The target is a DinB-like domain-containing protein from Bacteria.

Target sequence: MTIRPIRPKSRSSRLDNSVATEPPTEASVSPELITLNKMIDQAFDHKSWHGTNLKGSIKGITAREAAWRPNREGHNIWEIVVHSAYWKYAVVRRLLSEKRGSFPIKGSNWFVRPSAGMSEAEWKTDLRLLLDLHAKLKRVISELTSKDLAMIAPGSKVRNVDLLTGIAAHDLYHAGQIQLLKRLHSSSGKLPV

Starting binder sequence: MLRFSDEFLDWAFENGGEEVKALAEAFGFPVDPDLPKNPEFRRVLSAFLSSELDEFFERFFFR

In silico complex, binder last:
């Protein structure tokens, strides 16, 4: 009697019964990692049953729209985009145990935008920064094991699994904020002071 | 206490549509005619627009 081991051959192993995708690979495919990837995808650029994602919230926004702010105390969409990119960098840096200093914009957390003029080229550059850092985050996650999820990275107060749930929640929070800002902008005649 | 003027918050409520209603429901406020004048909800709306809730994520997850 021969017993064949059941091993995942690809990241989408639960879909292998209906699609020609390859089975999961040899790495320990954690149920936590499958769920975390789904959460992160749905928060950023995948459809979900619960609504808008971050990339979808900024789709089609011009530099002029992104620079608009309801008043001097609030952040605009452009600043939220760069802030979101920074937090993806901050998570990636911790997962890789890298030193600070590789974020391409001076400062941390919040960055004034627009920085010089209001140009579509500058807006596109900052949009690309967000997309590239999200893609890098996804690549880093694809290399994680379940053992990695339980670890606390240098400069973090929480386990890596908590960083990953947190970055998904952060994307959704800012997607909601952006949707409200878009609504307020489209309804603006003269803003109250 | 609030980061935005009362006039701005009134305007944001009137023009925030379904997004403001969804925010109220998420925080457990009834969506009724008194909602725009509810001081606790006005505090939530101000915090949401000012990104104050982001400070929770920063302190909890990062150093």
């Amino acid at each position: 009697m021969t017993i064949r081991p059941i091993r995942p051959k690809s990241r989408s192993s639960r879909l292998d019964n209906s699609v020609a995708t390859e089975p999961p690979t040899e790495a320990s495919v954690s149920p936590e990692l499958i769920t975390l990837n789904k959460m992160i995808d749905q928060a950023f650029d995948h459809k979900s049953w619960h609504g808008t994602n971050l990339k979808g919230s900024i789709k089609g926004i011009t530099a002029r729209e992104a620079a608009w702010r309801p008043n001097r105390e609030g952040h605009n969409i452009w600043e939220i985009v760069v802030h979101s990119a920074y937090w993806k960098y901050a998570v990636v840096r911790r997962l890789l145990s890298e030193k600070r200093g590789s974020f391409p914009i001076k400062g941390s957390n919040w960055f004034v935008r627009p920085s010089a003029g209001m140009s579509e080229a500058e807006w596109k550059t900052d949009l690309r920064l967000l997309l590239d850092l999200h893609a890098k985050l996804k690549r880093v996650i694809s290399e994680l094991t379940s053992k990695d999820l339980a670890m606390i990275a240098p400069g973090s107060k929480v386990r890596n699994v908590d960083l990953l749930t947190g970055i998904a929640a952060h994307d959704l929070y800012h997607a909601g904020q952006i949707q409200l800002l878009k609504r307020l902008h489209s309804s603006s005649g003269k803003l109250p002071v | 206490m609030l980061r935005f003027s009362d006039e701005f918050l009134d305007w944001a409520f009137e023009n925030g549509g379904e997004e403001v209603k969804a925010l109220a429901e998420a925080f457990g406020f009834p969506v009724d005619p008194d909602l725009p004048k509810n001081p606790e909800f006005r505090r939530v709306l101000s915090a949401f627009l000012s990104s104050e809730l982001d400070e929770f994520f920063e302190r909890f997850f990062f150093r």

The structures and binding outcomes described here are computed, not measured, so experiments might show something different.

The first candidate carries W11->I in helix 1 of the binder. In simulations of the complex with the target, the W11->I variant is predicted to bind less favorably than the starting design, which serves as the first parent sequence. In that parent, W11 lies against the target's L184, S188, L191 and P192. The model does not place I11 with confidence, so no contact can be credited to it. Isoleucine is smaller than tryptophan and has no aromatic ring, and it probably covers this greasy patch less fully. The parent sequence keeps W11.

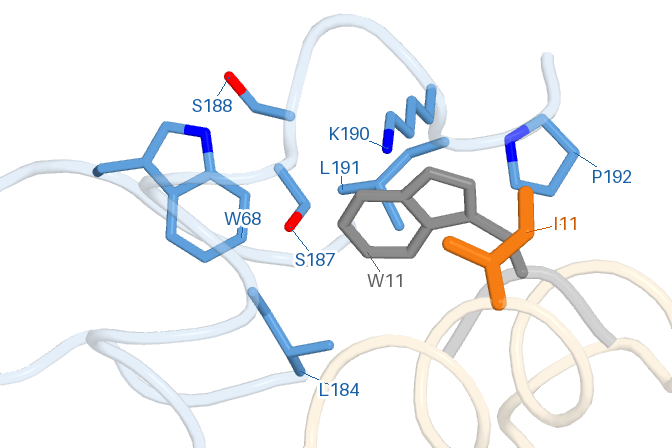
W11->I, with the old side chain in gray, the new one in orange and target residues in blue, among them L184, S187, S188, L191 and P192. The close-ups each come from a single predicted structure, whose polar contacts are dashed; a bond that most other predictions lack is treated as absent in the text.

The next candidate changes the loop before helix 1, with the replacement F4->Y. F4->Y is likely, relative to the parent sequence, beneficial for binding the target. F4 rests on the target's N71; Y4 keeps that contact and adds one with P70. Tyrosine retains the aromatic ring and brings a polar hydroxyl, a combination that may suit a proline beside an asparagine. The replacement is carried forward.

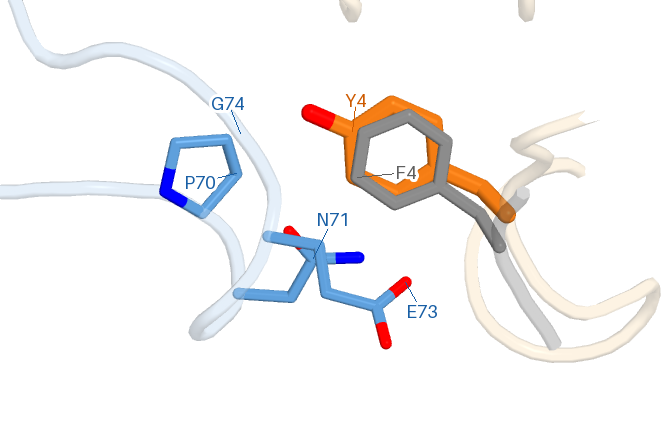
F4->Y, with P70, N71, E73 and G74 of the target.

Helix 4 of the binder is the site of the next replacement, E52->K. Should the binder carry E52->K, its affinity for the target is predicted to fall, and by a large margin. E52 makes only slight contact with the target's Y173, and K52 has no reliably modelled position. Lost contacts therefore cannot account for so large an effect. The swap does reverse a charge, and a positive side chain may be poorly suited to this part of a target surface that also presents several basic residues. E52 stays in the parent sequence.

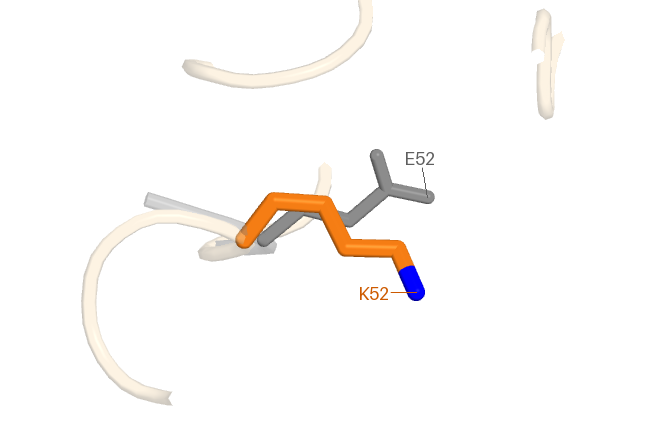
E52->K, with no target residue close enough to be drawn.

Two replacements come together in the next candidate, D6->S in helix 1 and E58->I in helix 4. Carrying D6->S + E58->I, the binder is, in relation to the parent sequence, improved in predicted binding. Residue 6 has no steady contact with the target before or after. E58 lies against the target's W87 and hydrogen-bonds to N109; I58 gives up the hydrogen bond but still packs against W87. A nonpolar side chain may be the better partner for that tryptophan, though the pair was not separated and neither replacement can claim the gain. Both are carried forward.

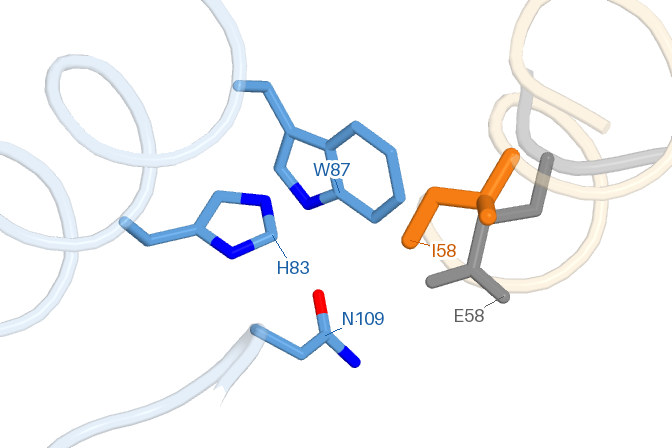
E58->I, with H83, W87 and N109 of the target.

The next candidate carries F60->R, also in helix 4. In simulations of the complex with the target, the F60->R variant is predicted to bind about as favorably as the parent sequence. Both F60 and R60 only graze the target's V158. Nearby, the backbone of the binder's R63 loses a hydrogen bond to S156, with no clear cost. A side chain so near the edge of the contact may simply have little influence. The parent sequence retains F60.

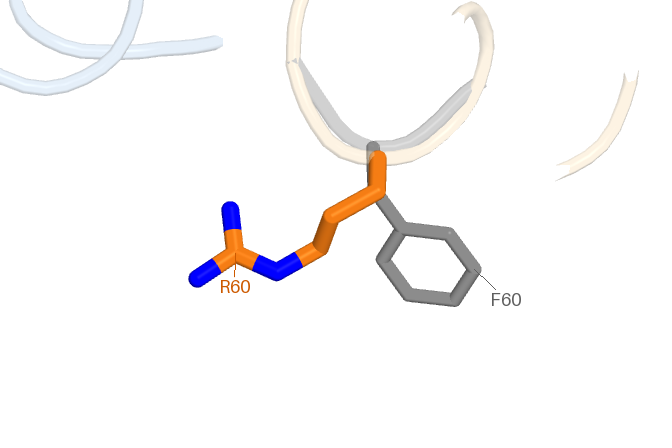
F60->R, with no target residue close enough to be drawn.

The next replacement, A12->V, lies in helix 1. A12->V is likely, relative to the parent sequence, beneficial for binding the target. Both A12 and V12 pack against the target's L184, but valine is larger and equally nonpolar, so it may fill the space beside that leucine better. Elsewhere, F48 gains a backbone hydrogen bond to Y173 and L49 reaches L181, while F57 loses its contact with H170. V12 joins the parent sequence.

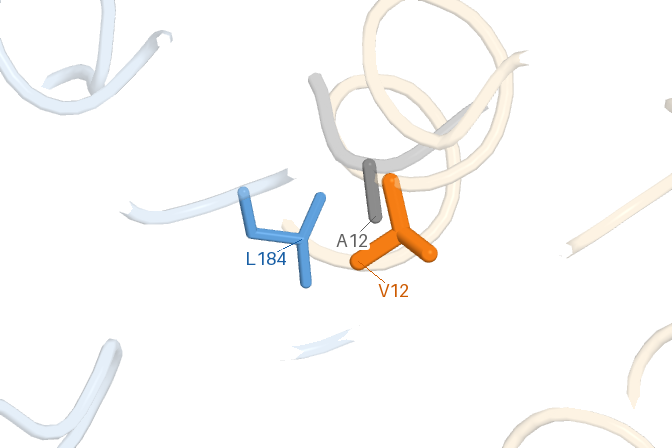
A12->V, with L184 of the target.

The next candidate combines M1->Q, at the start of the chain, with a second appearance of F60->R. Should the binder carry M1->Q + F60->R, its affinity for the target is expected to rise. Residue 1 has no steady contact in either form. R60 again touches V158 lightly, and now also comes near D162, whose negative charge may favor arginine. F60->R was roughly neutral when tried alone in an earlier parent, so the gain could come from M1->Q, from the pair, or from the changed background. Both replacements are carried forward.

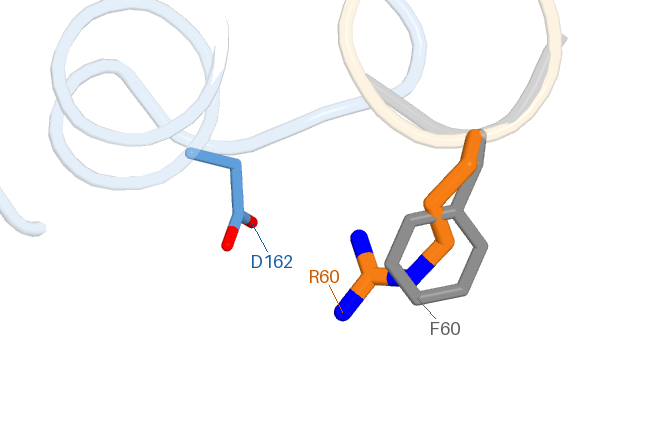
F60->R, with D162 of the target.

In helix 1, the next replacement is F13->L. Carrying F13->L, the binder is, in relation to the parent sequence, essentially unchanged in predicted binding. Neither F13 nor L13 has a steady contact with the target. The exchange swaps one nonpolar side chain for another away from the interface, which fits the small effect. F13 remains.

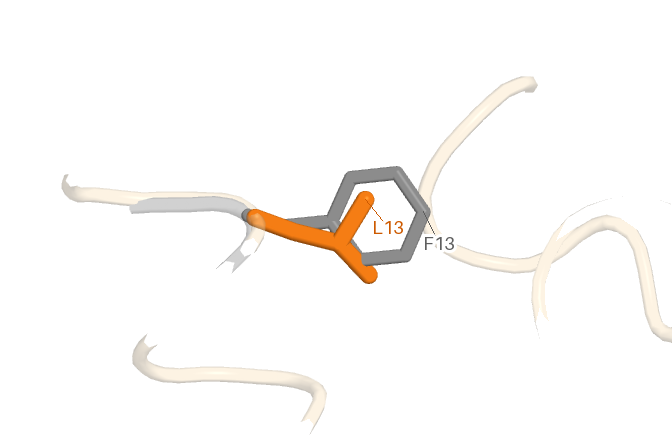
F13->L, with no target residue close enough to be drawn.

E18->Q in helix 2 and R63->Q at the end of the chain are tested together. In simulations of the complex with the target, the E18->Q + R63->Q variant is predicted to bind about as favorably as the parent sequence. Residue 18 only brushes the target's R183 in either form. R63 sits close to K157, a like charge, and Q63 removes that repulsion. The backbone hydrogen bond to S156 disappears, while the one between the backbones of residue 63 and K157 persists. These small changes may offset one another. Neither replacement is kept.

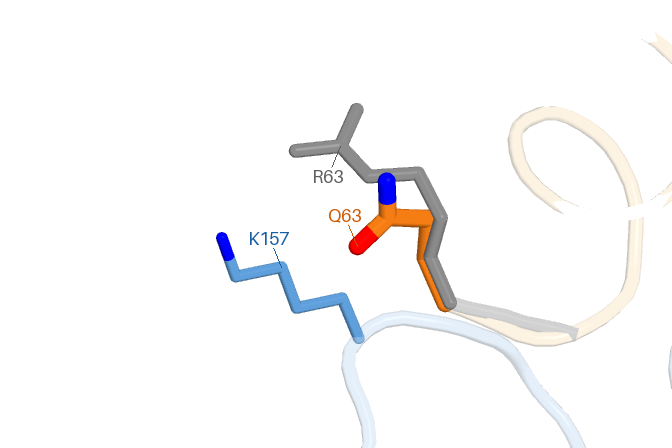
R63->Q, with K157 of the target.

The next candidate pairs F8->Y in helix 1 with S51->F in the loop before helix 4. F8->Y + S51->F is likely, relative to the parent sequence, strongly detrimental to binding the target. Y8 still packs against P70 and L191 and now hydrogen-bonds to N71. S51 hydrogen-bonds to H75 and Q177; F51 loses both bonds, although it packs against more residues, including G74, H75 and W110. A bulky, nonpolar ring may fit poorly where a small polar group had paired with polar partners, but the two replacements are not separated. The parent sequence keeps F8 and S51.

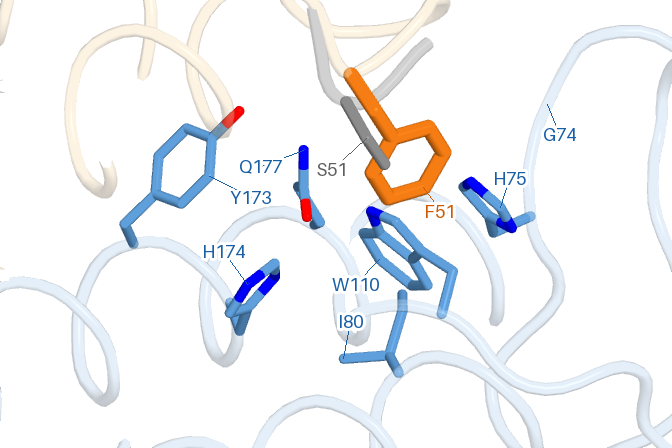
S51->F, with G74, H75, I80, W110, Y173, H174 and Q177 of the target.

S51 changes again in the next candidate, S51->N + L53->F, the second replacement lying in helix 4. Should the binder carry both, its affinity for the target is predicted to fall. N51 keeps its hydrogen bond to Q177 and its packing against W110 but loses the bond to H75. F53 packs against Y173, as L53 does. The missing hydrogen bond may matter, as may the larger ring at position 53; the contacts cannot assign the loss to either. S51 and L53 stay.

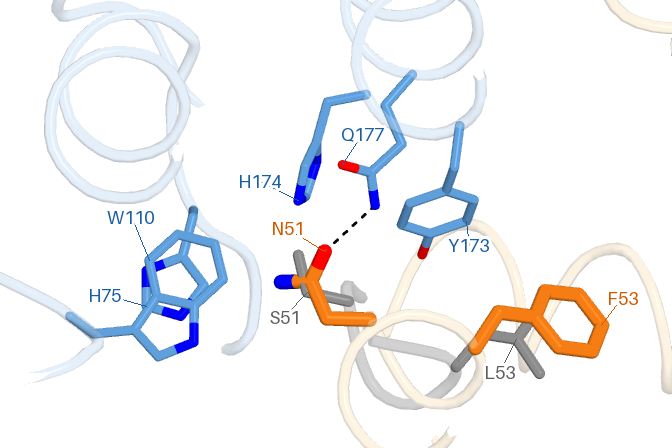
S51->N and L53->F, with H75, W110, Y173, H174 and Q177 of the target.

Helix 4 carries both replacements of the next candidate, L53->G + I58->F. Carrying them, the binder is, in relation to the parent sequence, severely impaired in predicted binding. G53 has no side chain to pack against Y173 and is left with a backbone hydrogen bond to it. F58 keeps W87 and adds H170. Glycine also tends to loosen helices, which may contribute, but the effect of F58 is not isolated. L53 and I58 remain.

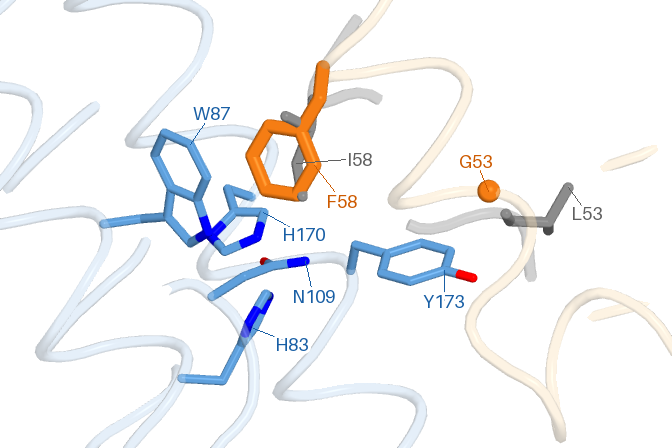
L53->G and I58->F, with H83, W87, N109, H170 and Y173 of the target.

The next replacement is S46->D in helix 3. In simulations of the complex with the target, the S46->D variant is predicted to bind more favorably than the parent sequence. Neither S46 nor D46 has a steady contact with the target, so the contacts do not explain the gain. D46 is carried forward.

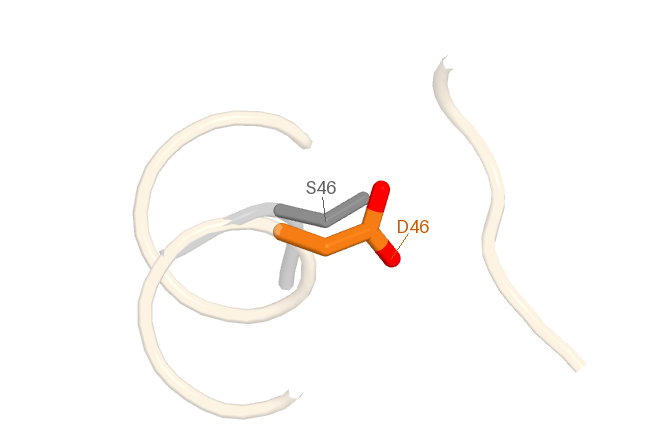
S46->D, with no target residue close enough to be drawn.

Also in helix 3, the next candidate carries F48->Q. F48->Q is likely, relative to the parent sequence, strongly detrimental to binding the target. F48 packs against Y173, G176, Q177 and L180, and its backbone hydrogen-bonds to Y173 and Q177. Q48 keeps only the packing against Y173 and the backbone bond to Q177. A polar, non-aromatic side chain is probably a weak substitute in this largely nonpolar contact. F48 stays.

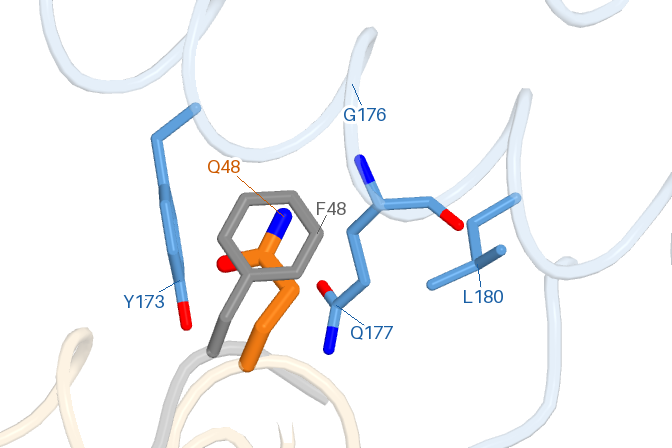
F48->Q, with Y173, G176, Q177 and L180 of the target.

In helix 2, the next replacement is E19->A. Should the binder carry E19->A, its affinity for the target is expected to fall. E19 reaches Q179, L180 and R183, whereas A19 touches only L180. Alanine is shorter and uncharged, so it probably gives up a favorable pairing with the positive R183. The parent sequence keeps E19.

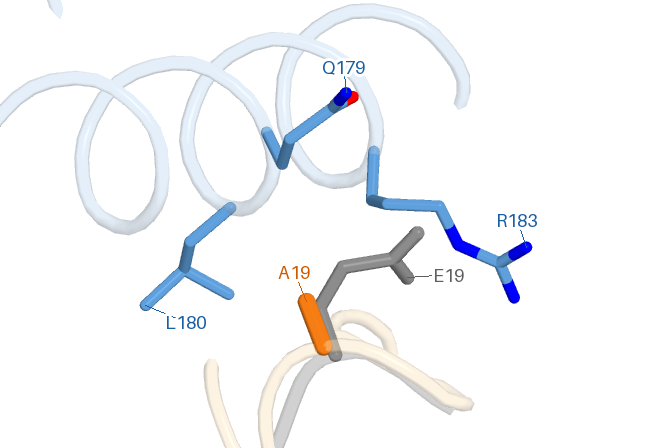
E19->A, with Q179, L180 and R183 of the target.

The overall best is therefore the parent sequence that includes S46->D, together with M1->Q, F4->Y, D6->S, A12->V, E58->I and F60->R. It is predicted to bind far better than the starting design.

Best binder sequence: QLRYSSEFLDWVFENGGEEVKALAEAFGFPVDPDLPKNPEFRRVLDAFLSSELDEFFIRRFFR

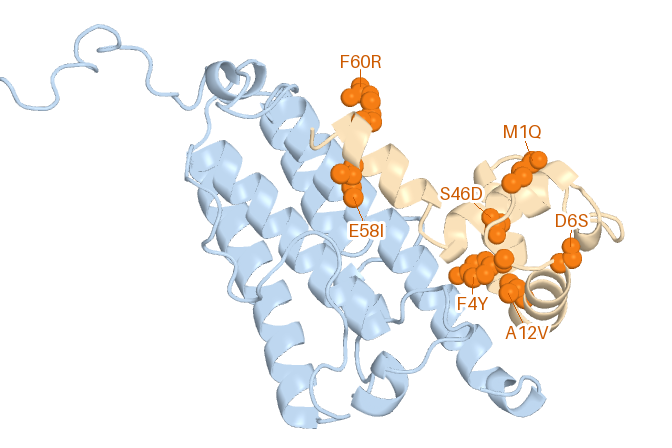
The whole complex, with the target in pale blue, the binder in pale orange and the side chains that differ from the start shown as orange spheres.

For this target, the predictions favor a binder with a firm nonpolar core and a few well-placed polar contacts. Position 48 calls for a large aromatic side chain against Y173, G176 and L180, and position 11 favors tryptophan over isoleucine near L184 and L191. Valine at 12 is preferred to alanine beside L184, and tyrosine at 4 to phenylalanine beside P70 and N71. At 19, glutamate suits R183 better than alanine does. Serine at 51 and leucine at 53 look worth keeping, though every test of them involved a second replacement. The same doubt applies to isoleucine at 58, near W87. D54, which hydrogen-bonds to H83, H170 and H174, was never varied, so its importance is only suggested by its contacts. What the predictions advise against is lysine at 52, glutamine at 48 and, more tentatively, a bulky ring at 51 or glycine at 53. Arginine at 60 appears tolerated, and aspartate at 46 is predicted to help for reasons the contacts leave open.